The starting design was a 64-residue minibinder that lay against its target, a DUF2336 domain-containing protein from Alphaproteobacteria, using a short strand, two of its helices and a C-terminal tail. All structures and binding outcomes here were computed, and none was measured experimentally.

Target sequence: MPRSEILARYRRLRQISKEQHEAVLDIIAQDVLLDWARRLDMTEGKAVVLESDNELTLPEDLAIYLPRLGRSHPLDRYAQVARFALGSDEAIVLAAMRRARFSLWRIERRHPTTGLILRDLLRDEETWLVDEAMEKNAPPGMEMAARLLQPASFAMTARIIVPILPDLMTLPELMAEVFTRAPALRRLQGDVLAGDPRFAIGIYRAAVAAGAMDRVRFKRK

Starting binder: MSDEKRLFVDFEDVRRLRKAAKVLSDKEVEELFQEFYGSQKSKKVQKAILNRILAEKNDEDFII

In silico complex, binder last:
């Protein structure tokens, strides 16, 4: 496929993803979101405390994607209400959200046509990512934590990434912090570690504590 | 002093602001944001969050 066709497909799916994430957030109760923010040490009383705009997406991601004991999953509730036609782009994106994979990633190289080749550092697999801003701005070797959707032959980010930047916290330091707070995770590896709810929570909590989300900016152009 | 680096929000106000941003001009969004948060001392954080809201409104990607 030519680059222009890949990008057109990506832009449509990305727009649908943004709409669906917002719609799912709308059905999540405010006190649930506050509870997730509290788990990340982002609260003072009933208020969320932000030092960067991007920090708010962290409790929102957990609220959308992580199970809560004894509660229906918000993506399942959304699926039941939305009832997208089989084979529609909306159904494809929602299915990709329900299969989304959280992990640690490294940018290995540019894809020959469009996007980047990432290595999943936990599963030791390559993934083709399409992301226009990251392709333009993120260098090979950069590491990050992210949740990826696979709605096509390429993946795309769900909402945001957590950069792993050596001047703030190296990857080994990040992992040490995560394991200090959740020692049972030390026994896990690969897909089992990546999929454990405590892993994303630990990564996001460490990111907030280190101020990592201040390094994620939006360009208005 | 410590309040210069921290913005206090609640999720309902953020939800309202995001929804309003879909139908308002950039200037109107800036004015509404100032109404919600302008009394707080955290001007750098306010600017960063406003810039994110406007980037989302205008379908722009983030940068690292």
């Amino acid at each position: 496929m030519p680059r222009s066709e890949i990008l057109a497909r990506y832009r449509r799916l990305r727009q649908i993803s943004k709409e669906q994430h917002e719609a799912v957030l709308d059905i999540i109760a405010q006190d649930v979101l506050l509870d997730w923010a509290r788990r990340l040490d982002m609260t003072e009383g009933k208020a969320v405390v932000l030092e960067s705009d991007n920090e708010l997406t962290l409790p929102e991601d957990l609220a959308i994607y992580l199970p809560r004991l004894g509660r229906s999953h918000p993506l399942d509730r959304y699926a039941q209400v939305a009832r997208f036609a089989l084979g529609s782009d909306e159904a494809i994106v929602l299915a990709a959200m329900r299969r989304a994979r959280f992990s640690l990633w490294r940018i290995e190289r540019r894809h020959p046509t469009t996007g980047l080749i990432l290595r999943d550092l936990l599963r030791d697999e390559e993934t083709w990512l399409v992301d226009e801003a990251m392709e333009k701005n993120a260098p090979p070797g950069m590491e990050m934590a992210a949740r990826l959707l696979q709605p096509a032959s390429f993946a795309m980010t769900a909402r945001i990434i957590v950069p792993i930047l050596p001047d703030l916290m190296t990857l080994p330091e990040l992992m040490a912090e995560v394991f200090t707070r959740a020692p049972a995770l030390r026994r896990l590896q690969g897909d089992v570690l990546a999929g454990d709810p405590r892993f994303a929570i630990g990564i996001y909590r460490a990111a907030v504590a280190a101020g990592a989300m201040d390094r994620v900016r939006f360009k208005r152009k | 002093m410590s309040d210069e680096k921290r913005l206090f929000v609640d999720f309902e106000d953020v939800r309202r602001l995001r929804k309003a941003a879909k139908v308002l001009s950039d200037k109107e969004v800036e004015e509404l944001f100032q109404e919600f948060y302008g009394s707080q001392k955290s001007k750098k954080v306010q600017k960063a969050i406003l810039n994110r809201i406007l980037a989302e409104k205008n379908d722009e990607d983030f940068i690292i």

The binder's strand paired with the target's through backbone hydrogen bonds, binder Leu7 to target Leu50 and binder Val9 to target Val48. On the binder's first helix, Phe11 sat among target Leu33, Leu34, Val48 and Leu56, while basic side chains met target Glu22, Asp26 and Glu60. The third helix rested near target residues 50–54, and the tail ran along target residues 216–221. Each round mutated the baseline, meaning the best design so far.

With Ile63Tyr, the modelled complex seemed just as tightly bound, and the starting design remained the baseline. This tail position kept its backbone hydrogen bond to target Arg217 and its packing against target Asn137 and Lys219. The ring also leaned on that arginine, to no evident benefit.

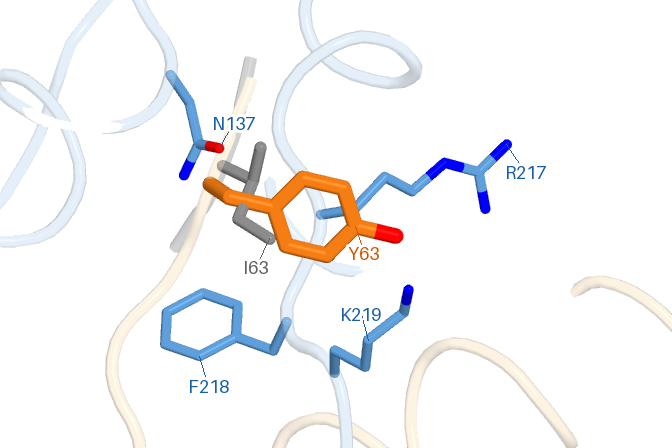
Ile63Tyr beside target Asn137, Arg217 and Lys219, with the old side chain gray, the new one orange and target residues blue. In every panel, a dashed line is a polar contact in that particular model; some don't hold up in repeat predictions, and the text doesn't count them.

Once Phe62Pro was introduced, the predicted interaction strengthened, and the variant became the baseline. In the tail, phenylalanine had touched target Ile161, Val216 and Phe218, whereas proline reached only Phe218. Next door, binder Asp61 gained a salt bridge to target Lys18 and packing against target Arg14. Removing the bulky ring may have let the tail settle better.

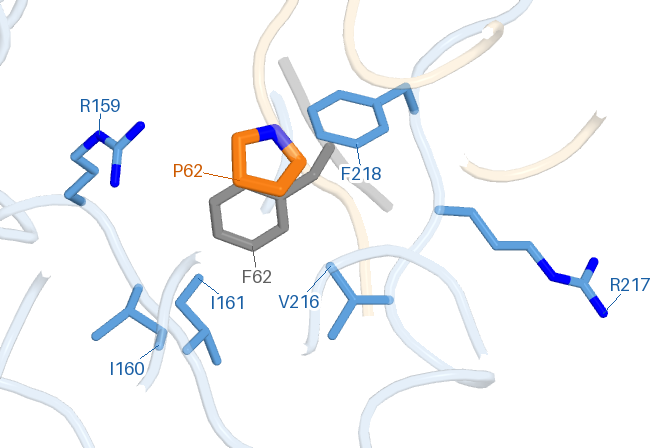
Phe62Pro near target Ile161, Val216 and Phe218.

Introduced together, Phe8Tyr/Val45Leu conserved the predicted affinity and were not kept. On the binder's strand, tyrosine preserved the ring's packing against target Glu44, Ala47 and Val49 and added a hydrogen bond to the glutamate. In the third helix, leucine shifted contact from target Leu50 and Glu51 to Glu51 and Ser52. Losses elsewhere, including the salt bridge from binder Lys19 to target Asp26, may have offset any gain.

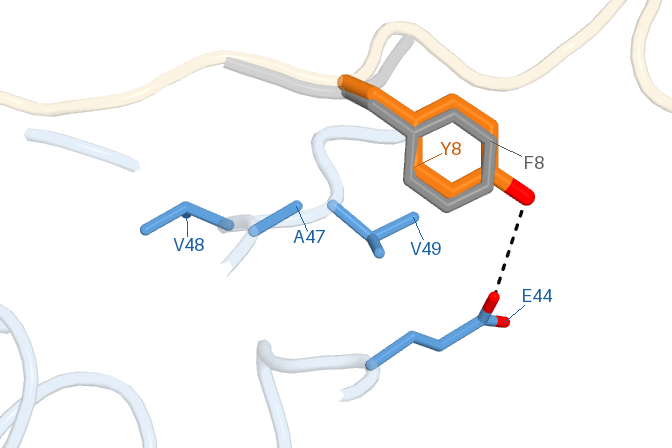
Phe8Tyr against target Glu44, Ala47 and Val49.

Taken on its own, Ile49Leu appeared to favor binding in the prediction and was carried forward. Isoleucine in the third helix had touched target Leu50 and Asp53, while leucine touched only Leu50, and binder Lys19 lost its salt bridge. These contacts did not explain the gain, though leucine's greater preference for helices may have contributed.

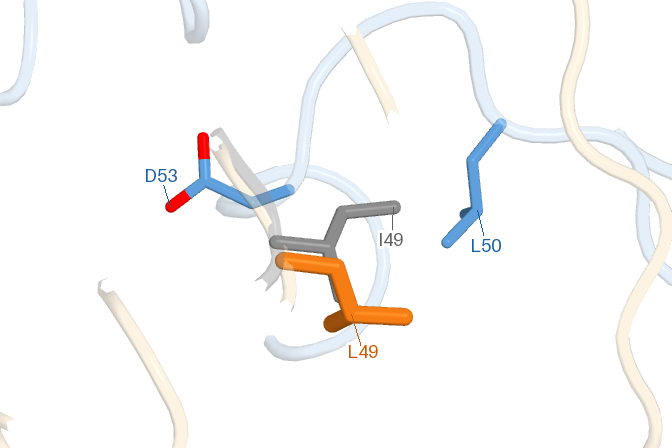
Ile49Leu beside target Leu50 and Asp53.

The Val45Leu/Asn51Asp variant seemed, as modelled, to bind about as strongly as the baseline and was set aside. Leucine again traded target Leu50 for Ser52. Farther along the same helix, aspartate rested against target Arg220, which asparagine had only grazed, but the opposite charges formed no salt bridge.

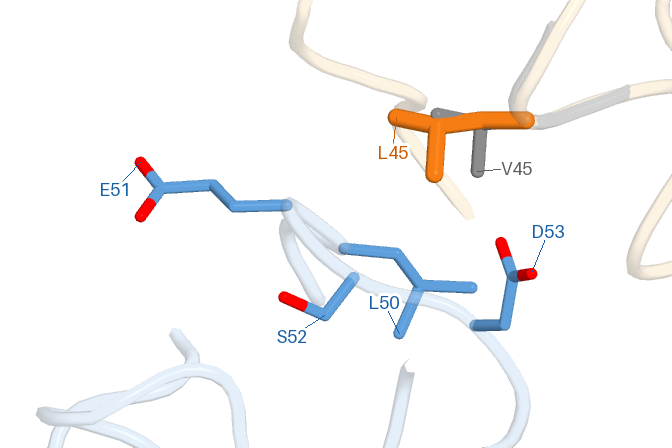
Val45Leu alongside target Leu50, Glu51 and Ser52.

The Leu7Ala/Asn58His variant was predicted to show weaker binding than the baseline and was dropped. Alanine retained the strand's backbone bond to target Leu50, and histidine, at the end of the third helix, reached target Arg220 where asparagine had lacked a stable partner. Binder Phe11, however, lost contact with target Ala37. Shortening the leucine may have unsettled the strand and nearby helix, but neither mutation was tested alone.

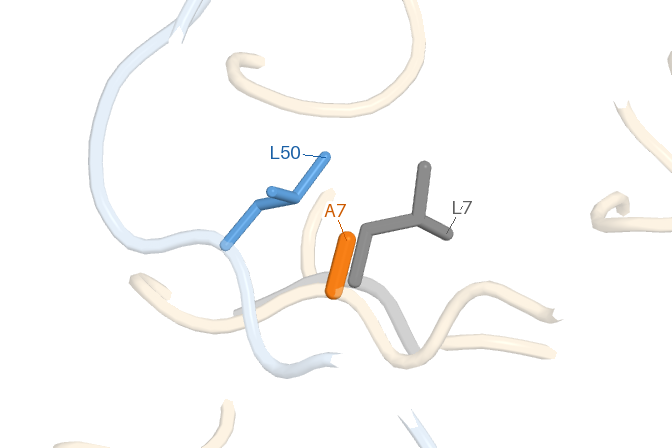
Leu7Ala next to target Leu50.

With Glu12Lys, the computed complex seemed no tighter or looser, so the baseline stood. Both residues, in the first helix, lay against target Gln30 and hydrogen-bonded to it through the backbone. Such contacts need no particular charge, which probably explains why the reversal was tolerated.

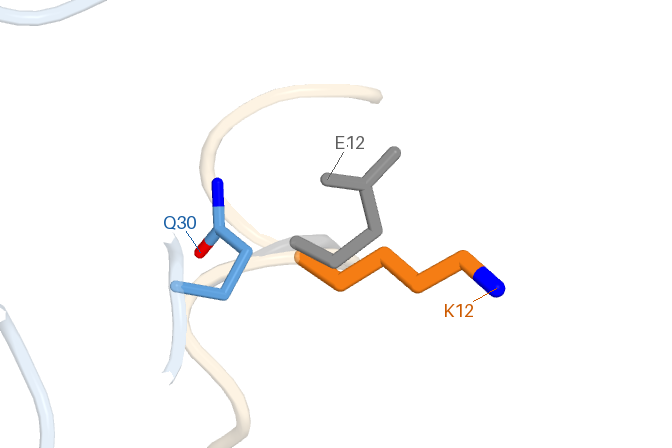
Glu12Lys next to target Gln30.

Once Arg52His/Asp59Gly was introduced, the modelled interaction strengthened, and both mutations entered the baseline. In the third helix, arginine had hydrogen-bonded to target Asn54 and touched target Thr57 and Phe218. Histidine, a compact ring able to donate and accept hydrogen bonds, bonded to and packed against both target Asp53 and Asn54 while keeping Phe218. In the tail, glycine gave up aspartate's salt bridges to target Arg14 and Lys18, and the backbone hydrogen bond moved from the former to the latter. A closer polar fit, a more flexible start to the tail, or both could account for the gain.

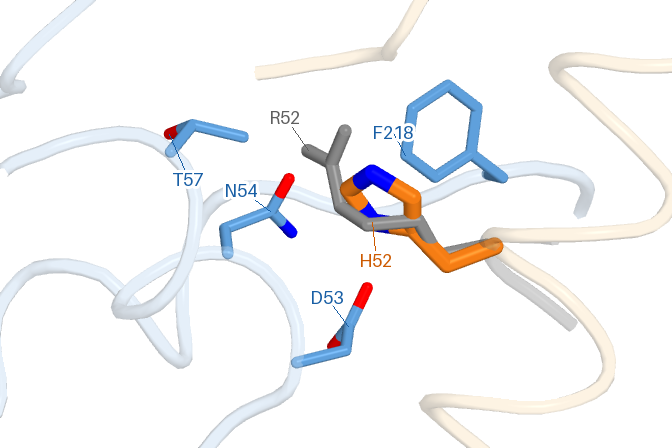
Arg52His among target Asp53, Asn54, Thr57 and Phe218.

Introduced into the tail, Asp61Glu left the predicted affinity unchanged and was not adopted. Either acid formed salt bridges with target Arg14 and Lys18, whose long, flexible side chains could presumably accommodate the extra methylene.

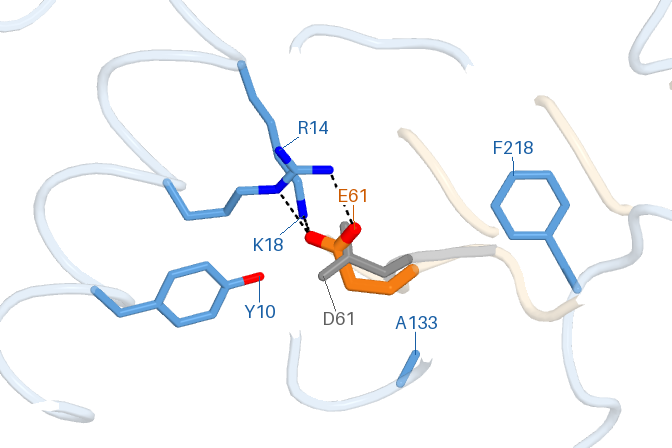
Asp61Glu facing target Arg14 and Lys18.

Taken on its own in the newer baseline, Ile63Tyr again appeared neutral for predicted binding and was left out. Tyrosine kept the backbone bond to target Arg217 and spread its packing from target Asn137 onto Ala133, Met134, Arg217 and Phe218. Meanwhile binder Leu49 and His52 lost their hold on target Asp53, so gains in the tail may have been paid for in the helix.

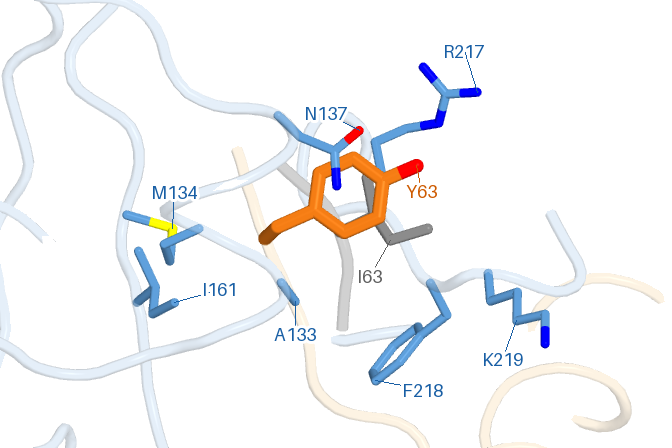
Ile63Tyr among target Ala133, Met134, Asn137, Arg217 and Phe218.

It seemed from the prediction that Lys5Arg/Asp61Glu bound about as strongly as the baseline, which was retained. In the loop before the binder's strand, arginine merely brushed target Leu50 and Glu51, as lysine had. Glutamate again reproduced aspartate's salt bridges, leaving the interface chemistry much the same.

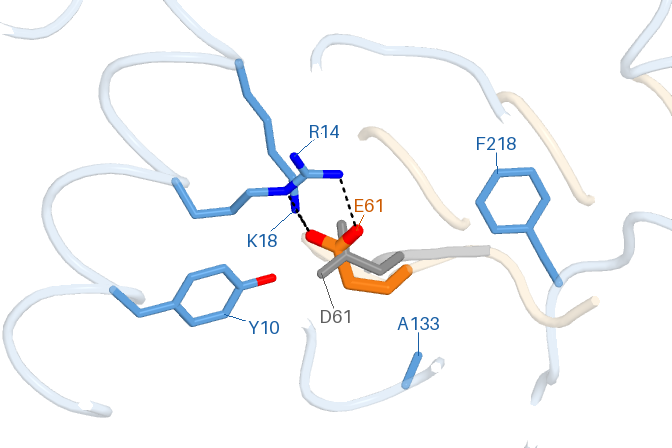
Asp61Glu with target Tyr10, Arg14 and Lys18.

The Val45Leu variant, this time with no second mutation, had expected binding on par with the baseline and was not kept. Leucine held valine's contacts with target Leu50 and Glu51 and extended to Ser52. This partly polar patch probably offered little reward for extra hydrophobic bulk.

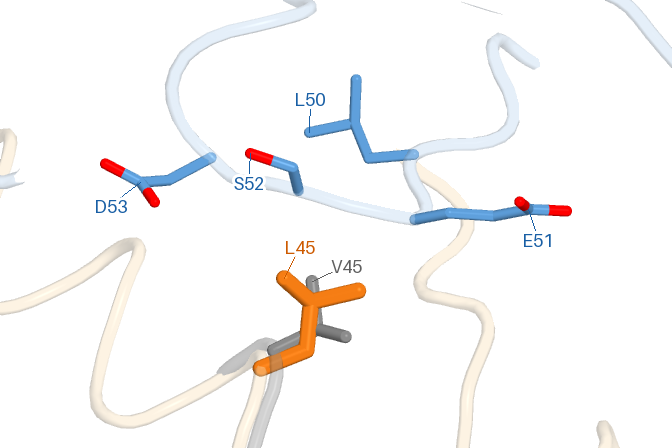
Val45Leu against target Leu50, Glu51, Ser52 and Asp53.

With Lys5Gly/Val45Leu, the modelled complex seemed as tightly bound as before, and the baseline held. Leucine moved off target Leu50 toward Ser52, and binder Glu60 gained a salt bridge to target Arg220. Binder position 5 stayed at the fringe of target Leu50 and Glu51 even as glycine, suggesting that its side chain had contributed little.

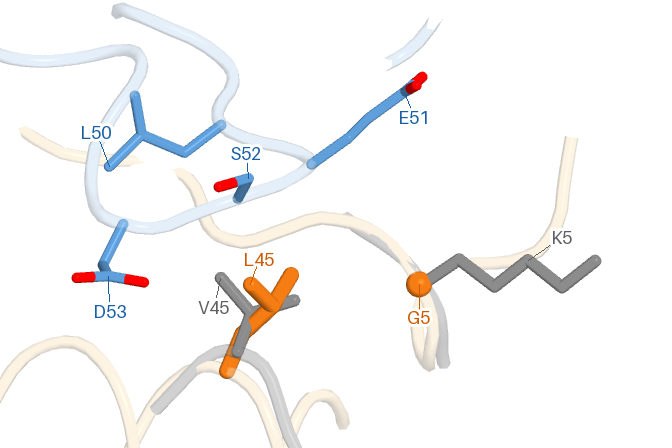
Val45Leu and Lys5Gly with target Leu50, Glu51 and Ser52.

Once Phe8Tyr was introduced alone, the predicted interaction persisted essentially unaltered, and phenylalanine stayed. The ring packed as before, the hydrogen bond to target Glu44 reappeared, and binder Asn51 bonded to the backbone of target Phe218. New hydrogen bonds often just replace bonds to water, which may have happened here.

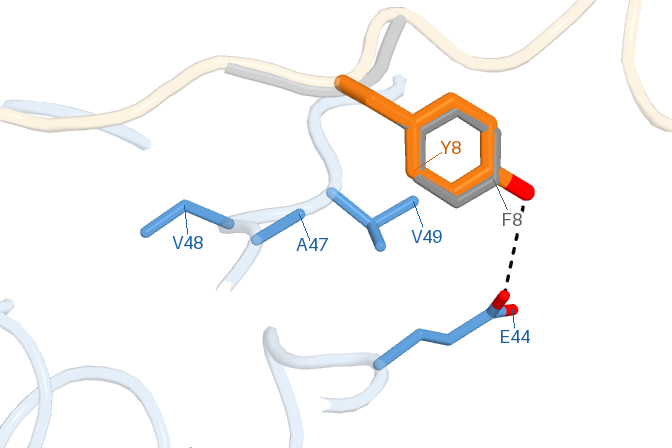
Phe8Tyr beside target Glu44, Ala47, Val48 and Val49.

Introduced into the binder, Arg15Lys/Pro62Glu gave about the same predicted affinity and was not carried forward. In the first helix, arginine had bonded to the backbone of target Leu25, Asp26 and Ile28 and formed a salt bridge with Asp26. Lysine, lacking the broad guanidinium group, kept only the packing and backbone bond at target Asp26. In the tail, glutamate retained proline's contacts with target Val216 and Phe218, reached target Ile161 and paired with target Arg14. A loss and a gain may have cancelled, although this round could not separate them.

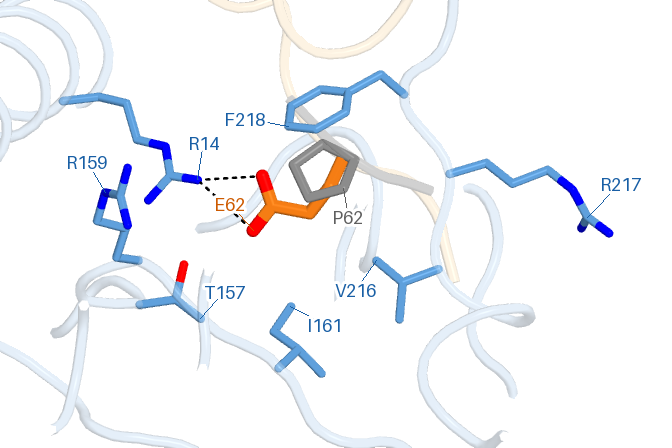
Pro62Glu among target Arg14, Ile161, Val216 and Phe218.

The best design overall was Ile49Leu/Arg52His/Asp59Gly/Phe62Pro. It was predicted to bind far better than the starting design, and its interface was modelled with confidence.

Final binder: MSDEKRLFVDFEDVRRLRKAAKVLSDKEVEELFQEFYGSQKSKKVQKALLNHILAEKNGEDPII

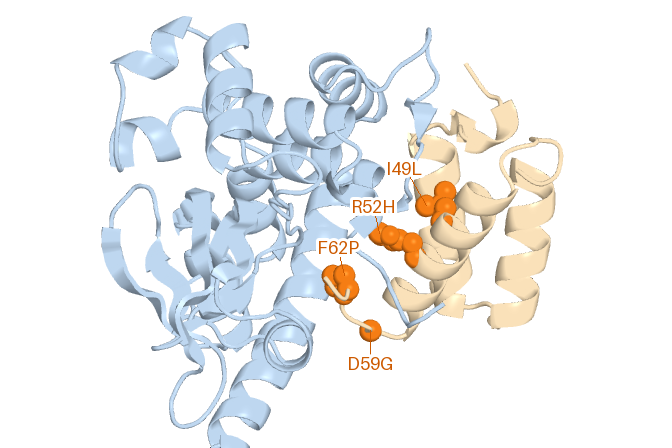
The whole final complex, with the target pale blue, the binder pale orange and the side chains that differ from the start as orange spheres.

The predictions favored a binder that paired its strand with target Val48 and Leu50, set Phe11 into the neighboring hydrophobic patch, and offered Arg15, Arg18 and Lys22 to target Asp26, Glu60 and Glu22. Most of those binder residues were never varied, so their importance was inferred from contacts. In the third helix, the predictions preferred leucine to isoleucine at 49, and favored His52, facing target Asp53 and Asn54, in combination with Gly59 in the tail. The favored tail also had proline rather than phenylalanine at 62, either acid at 61 for target Arg14 and Lys18, a backbone bond from position 63 to target Arg217, and a hydrophobic Ile64 against target Met134, Met142 and Ile161.

Larger side chains at binder positions 8, 45 and 63 brought no predicted benefit, nor did the changes at 5 and 12. Apart from undoing the retained mutations, the one change the predictions argued against was the pair Leu7Ala/Asn58His.